Scientist: The target is a DUF3368 domain-containing protein from Chloroflexota: MRVGPVIANNTPLVAYWSISRLDILQTLFEEILIPPAIRDEFLASIPLDRFQSLLIAPWIKVVPLARPSAVDAFAGLDRGEAEVIALAQVQEARLVLLDERRARRYATRMSLPVSGTLGVLLLAKQEGLIEAVKPLMSGLIDSGLYVHRDLVDRITLLAGE

The starting nanobody, numbered sequentially along its chain, is: EVQLVESGGGLVRAGGSLRLSCAASLRTSSNVIIIMGWFRQDPGKEREFVAAIRWSSGETSYPDSVKGRFTISKDNARNAVYLQMNNLKPEDTAVYYCAVGYYDKDSGEVDFYWGQGTQVTVSS

Co-folded model of the target and the binder:
């Protein structure tokens, strides 16, 4: 049974877009919600020579905050992260995709389930959508995703690779 | 519904210049242009990126094959882009397509549209 939406920050979207694997997100989650600040960040992140891939898929929905001032409660977060967490709270999200440590801590304190860009790969392997995490993880890193070595090792170990 | 009106193609000798124009007719004031640019295509091949400009910042990008010879510029009031093509070479011969990426702030959807194309022919 699905309870609450999946809401994403910019980093997971750009990462999977960069390796042409947004299909993984669609298959795992069916629908993803993003606040307007994340749409703006994503569109600003697209390299100009790939703008024909600019189309945000119909299964990624932009949902504005009913109360934009709700972001004021999240000191120290950039606007995108604050909107993601505020939207996730209001929408009672079943999962929030976040990579930045401070943003993840806010979400965890609010009892929102959190995963990150690499955690999605592990879930995808567990669901049989990919055969191995290492090749895709390498592709994400090569495309510019900054990842601490400890996380890479942990994801690899958890995947049994 | 968006329409792109392209013009400025034609026949020119190698070493010559052409200026392409493209104007976007956006459906409503809720449409916001993100990027406009140009691609080109030989028959039977995939479209090749030629130039683009990010609407908000004015940032431009070109592949090495045209860098230094082609210049993209924009006119915000007309929702238009221009491609100044200098020192044209026979390998620049192609159909040039204008393209626009935009979003609708009412629906939140992002769309991408191609123009009909304009022929550029460079003879040696």
């Amino acid at each position: 049974m699905r309870v609450g939406p999946v809401i994403a920050n910019n980093t997971p979207l750009v990462a999977y877009w960069s390796i042409s694997r947004l299909d993984i997100l669609q298959t795992l989650f069916e629908e993803i919600l993003i606040p307007p600040a994340i749409r703006d960040e994503f569109l600003a992140s697209i390299p100009l020579d790939r703008f024909q891939s600019l189309l945000i898929a119909p299964w990624i929905k932009v949902v504005p905050l009913a109360r934009p001032s709700a972001v004021d409660a999240f000191a120290g977060l950039d606007r995108g992260e604050a909107e993601v967490i505020a939207l996730a709270q209001v929408q009672e999200a079943r999962l929030v995709l976040l990579d930045e440590r401070r943003a993840r801590r806010y979400a965890t304190r609010m009892s929102l389930p959190v995963s990150g860009t690499l955690g999605v790969l592990l879930l995808a392997k567990q669901e049989g959508l990919i055969e191995a995490v290492k090749p895709l993880m390498s592709g994400l890193i090569d495309s510019g995703l900054y990842v601490h070595r400890d996380l890479v090792d942990r994801i690899t170990l958890l995947a049994g690779e | 519904e968006v329409q792109l009106v392209e013009s400025g193609g034609g026949l020119v000798r190698a070493g010559g210049s052409l200026r392409l124009s493209c104007a976007a007719s956006l459906r409503t004031s809720s449409n916001v242009i993100i990027i406009m640019g140009w691609f080109r295509q030989d028959p039977g091949k995939e479209r090749e990126f030629v130039a683009a400009i990010r609407w908000s910042s004015g940032e431009t990008s070109y592949p090495d094959s045209v860098k230094g010879r082609f210049t993209i510029s924009k006119d915000n009031a007309r929702n238009a882009v221009y491609l100044q093509m200098n020192n044209l070479k026979p390998e620049d011969t192609a159909v040039y397509y204008c393209a626009v990426g935009y979003y609708d702030k009412d629906s939140g959807e992002v769309d991408f549209y191609w123009g009909q194309g304009t022929q550029v022919t460079v003879s040696s």

Colleague: All structures and outcomes here are computed, not measured by experiment.

Scientist: If the starting design, our reference, acquires G101F, which way does predicted binding move?

Colleague: Downward, most likely. This CDR3 glycine only grazes target F51 and L54. The variant has no reliable pose, but a phenyl ring may be too bulky here.

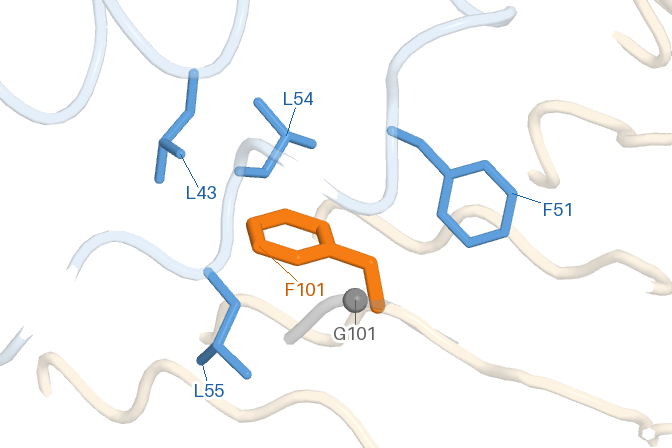
G101F near target F51 and L54, with the old residue gray, the new one orange and the target's residues blue. Throughout, dashed lines are the polar contacts of just the one model drawn; the discussion ignores those that don't recur across predictions.

Scientist: For V110I, what is the direction of any change?

Colleague: Essentially none is predicted, so valine stays. In CDR3, it rests against target L43, L54 and I56. Isoleucine keeps that hydrophobic character, though its contacts are uncertain.

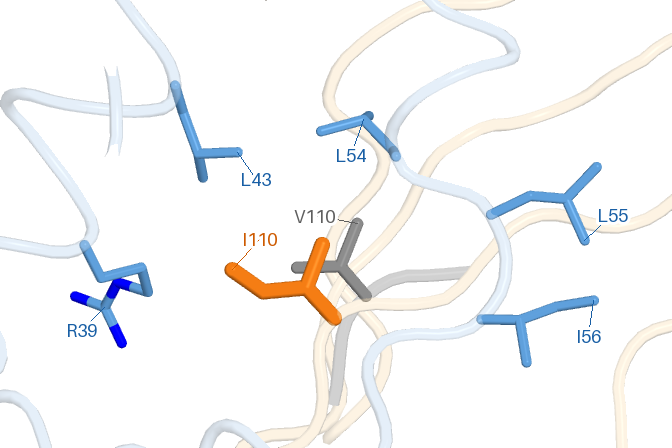
V110I beside target L43, L54 and I56.

Scientist: Does I34R sacrifice binding strength?

Colleague: Yes, by prediction. I34 in CDR1 lies against target L43 and L54. Arginine yields no dependable pose; its charge presumably suits those leucines poorly.

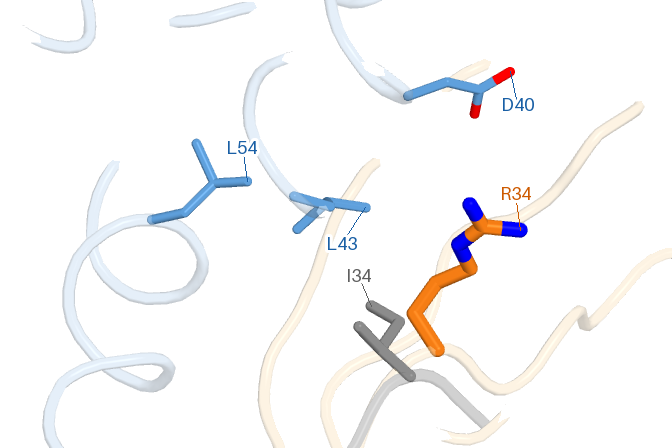
I34R with target D40, L43 and L54.

Scientist: Does G37Y favour binding or disfavour it?

Colleague: The prediction disfavours it. G37 in CDR1 just brushes target F51. The tyrosine variant cannot be placed with confidence, perhaps for lack of room.

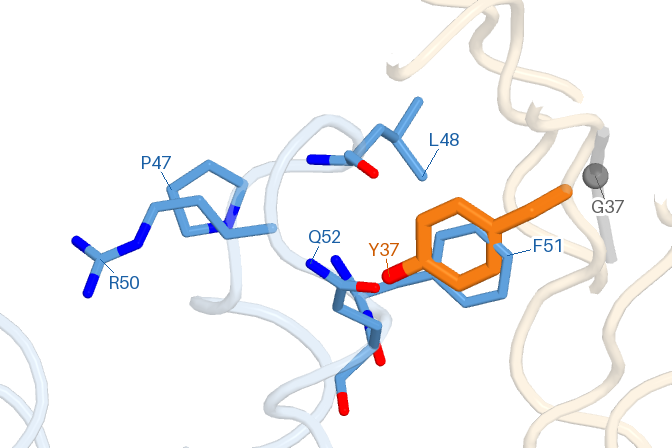
G37Y near target L48, F51 and Q52.

Scientist: Is I53V/D111L a better binder, worse or equivalent?

Colleague: Better, as modelled, and it becomes the reference. Position 53 in CDR2 skims target L48 before and after. In CDR3, D111 has no stable contact, whereas leucine lightly meets target L55. A nonpolar group may suit that neighbour, but neither mutation can be credited alone.

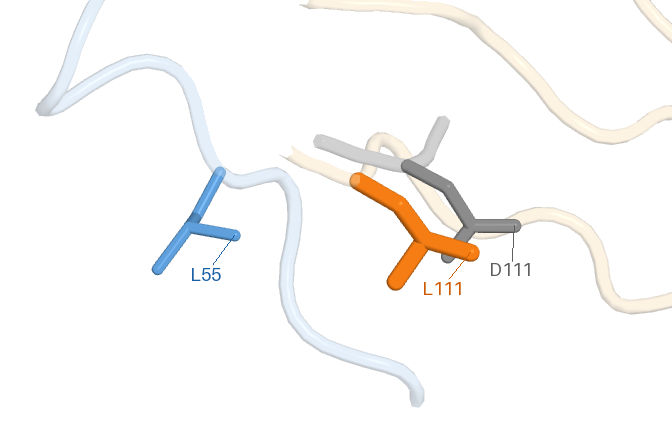
D111L beside target L55.

Scientist: What verdict would you give R54K?

Colleague: Strongly unfavourable; predicted binding drops sharply. R54 in CDR2 hydrogen-bonds to the backbone of target L43 and I46 and leans on target L48. Lysine keeps the charge but gives no reliable pose, suggesting that arginine's reach and multiple hydrogen-bond donors matter.

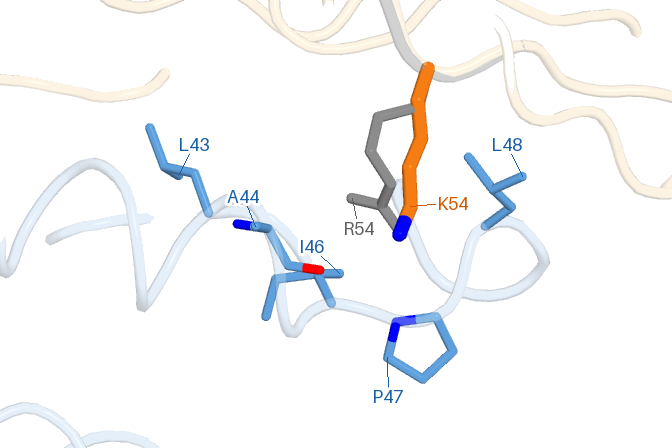
R54K near target L43, I46 and L48.

Scientist: If the reference acquires R54M instead, where does binding go?

Colleague: Far down, the predictions say, with the pose again unresolved. Methionine could in principle lie against target L48, but its side chain cannot donate hydrogen bonds to the target backbone.

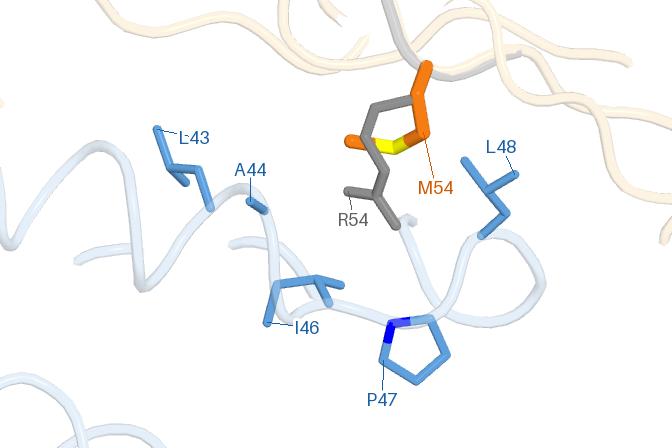
R54M with target L43, I46 and L48.

Scientist: Which direction does G37D take?

Colleague: Downward: modelled binding deteriorates. The nanobody adopts a different pose, with aspartate grazing target Q52 and L55 instead of glycine's F51. Since tyrosine also loses, this spot may have little space for a side chain.

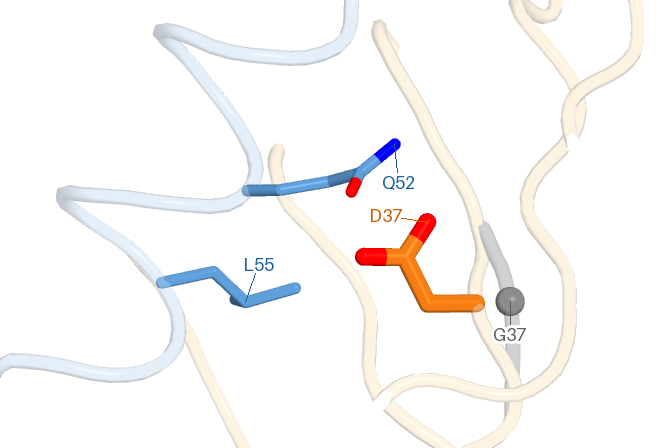
G37D near target Q52 and L55.

Scientist: Does G101F sacrifice strength now that the reference carries I53V/D111L?

Colleague: Yes, it is again predicted to be weaker. Glycine's faint contact with target F51 and L54 gives way to an uncertain pose. Crowding remains plausible, as does lost backbone flexibility.

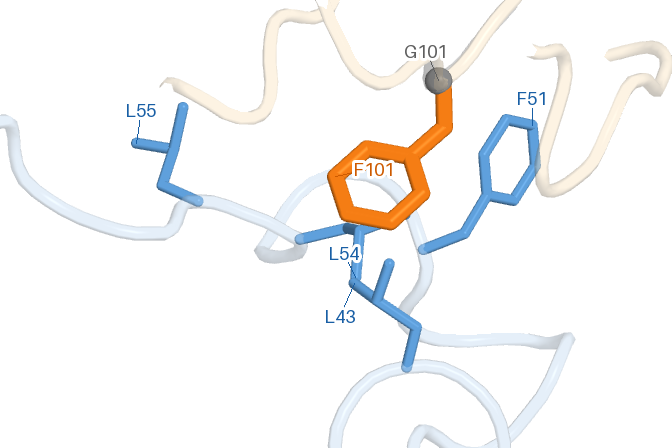
G101F with target L43, F51, L54 and L55.

Scientist: Does E109K/V110T favour binding or disfavour it?

Colleague: It is predicted to disfavour it heavily. In CDR3, E109 brushes target P58, while V110 sits against target L43, L54, L55 and I56. The pair reverses a charge and brings a hydroxyl to a hydrophobic patch. No trustworthy pose emerges, and this trial cannot separate the two effects.

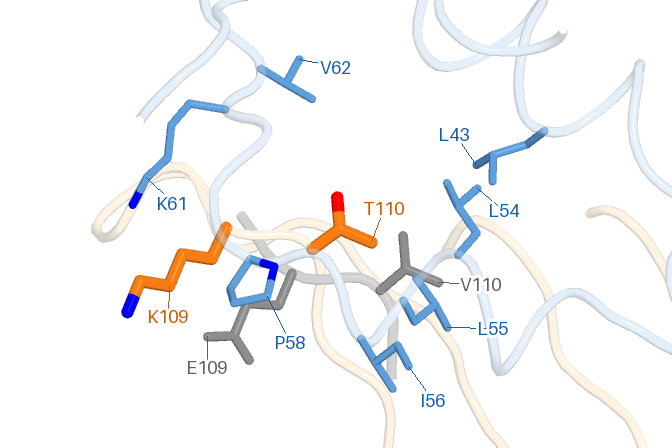
E109K/V110T near target L54, L55, I56 and P58.

Scientist: How does F112Y rate: better, worse or equivalent?

Colleague: A much worse binder, as computed. F112 in CDR3 presses against target F51 and Q52. Tyrosine adds only a hydroxyl, yet the pose becomes uncertain. That group may lack room or a hydrogen-bond partner.

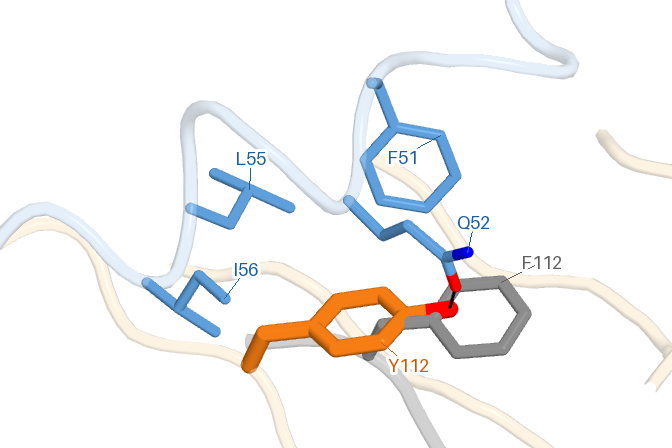
F112Y beside target F51 and Q52.

Scientist: What is the verdict on V110T alone?

Colleague: Very unfavourable; predicted binding falls steeply even without E109K, and no pose is dependable. Threonine is shaped much like valine, so the likely cost is polarity against target L43, L54, L55 and I56.

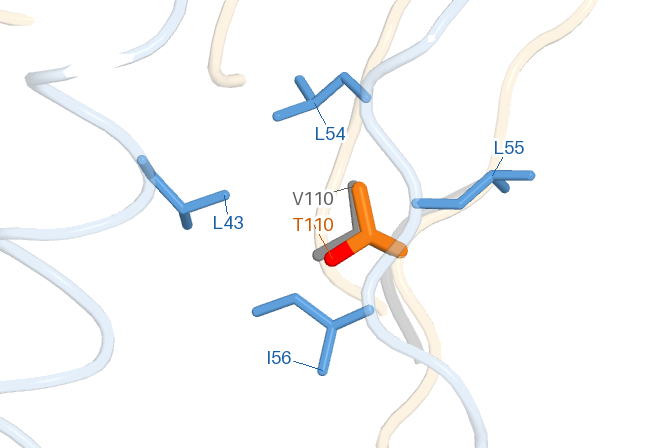
V110T with target L43, L54, L55 and I56.

Scientist: Suppose the reference acquires Y103M. Which way does binding move?

Colleague: Upward, by prediction, making this the new reference. The CDR3 tyrosine contacts target R39 and V62, and methionine retains only R39. A flexible chain might fit better along that arginine, but the contacts do not explain the gain.

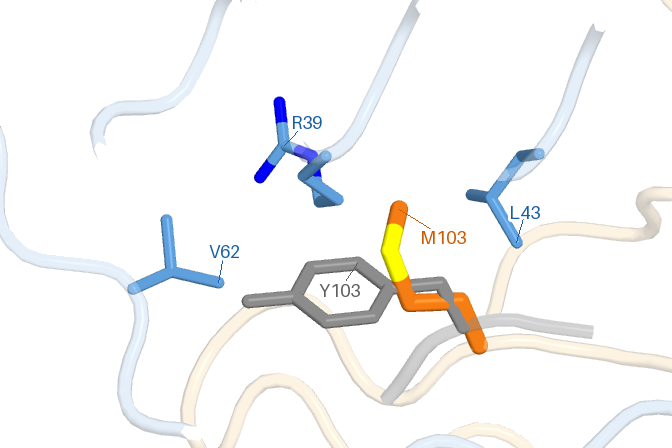
Y103M near target R39, L43 and V62.

Scientist: For V110A, is there a change in either direction?

Colleague: Sharply upward: predicted binding improves greatly, and the mutation joins the reference. Valine contacts target L54, L55 and I56. Alanine keeps only I56 but forms a backbone-to-backbone hydrogen bond with it, and binder M103 now reaches target L43. Shedding bulk probably lets the backbones approach, which isoleucine and threonine would not allow.

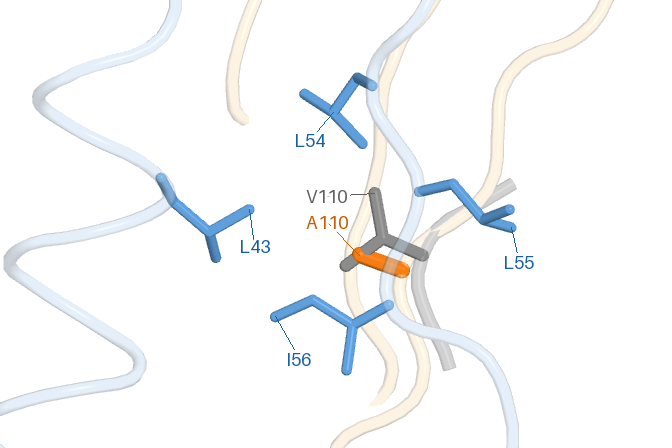
V110A beside target L54, L55 and I56.

Scientist: Does I35K/E59A sacrifice binding strength?

Colleague: Yes, a great deal in the predictions. I35 in CDR1 rests on target L48 and F51, and E59 in CDR2 on target L48. Lysine instead lies against target A44 and hydrogen-bonds to the backbone of A44 and I46, while alanine makes no lasting contact. The pose shifts: binder I34 leaves target L54, and framework F39 leaves target F51 and Q52. The new bonds apparently cannot repay the lost packing, though neither mutation is isolated.

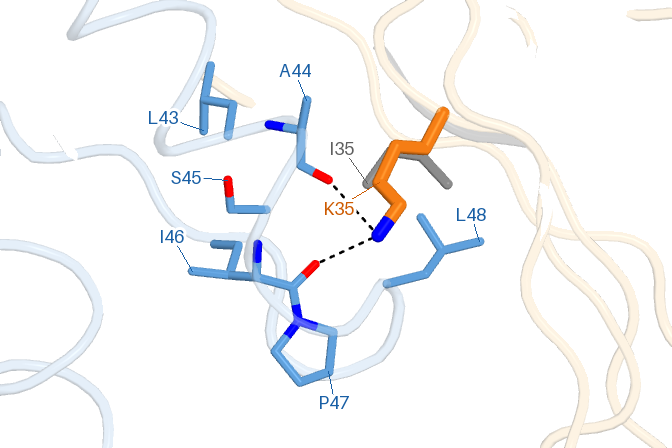
I35K near target A44, I46 and L48.

Scientist: Is binding favoured or disfavoured by R54Y/A110F?

Colleague: Strongly disfavoured, as modelled, with no reliable pose. Tyrosine replaces the arginine that bonds to the backbone of target L43 and I46, and phenylalanine adds bulk where alanine bonds to target I56. Either could be responsible.

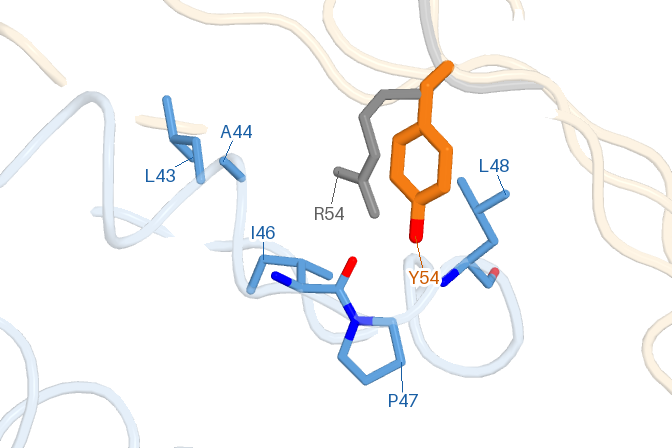
R54Y with target L43, I46 and L48.

Scientist: Which design is best overall?

Colleague: The one carrying I53V/Y103M/V110A/D111L, which has a confidently modelled interface and is predicted to bind far better than the start: EVQLVESGGGLVRAGGSLRLSCAASLRTSSNVIIIMGWFRQDPGKEREFVAAVRWSSGETSYPDSVKGRFTISKDNARNAVYLQMNNLKPEDTAVYYCAVGYMDKDSGEALFYWGQGTQVTVSS

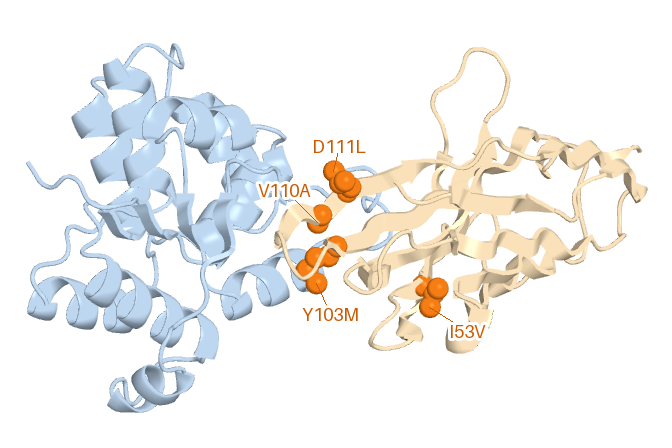
The final complex, with the target pale blue, the binder pale orange and the mutated side chains as orange spheres.

Scientist: What does this target want from a binder?

Colleague: The predictions favour largely nonpolar packing, secured by hydrogen bonds to the target's backbone. Binder I34 covers target L43 and L54, while I35 and A52 meet target L48 and F51. Binder F112 and framework F39 press on target F51 and Q52, and framework F49 and W114 extend that surface, although several of these positions are untested.

Binder position 54 does best with arginine, bonding to target L43 and I46. Position 110 favours alanine, whose backbone pairs with target I56, and 103 favours methionine against target R39 and L43. Binder V53 and L111 are supported only as a pair.

On the binder, the predictions argue against replacing R54, enlarging G37 or G101, adding a hydroxyl at 110 or 112, and putting positive charge at 34 or, less certainly, 35.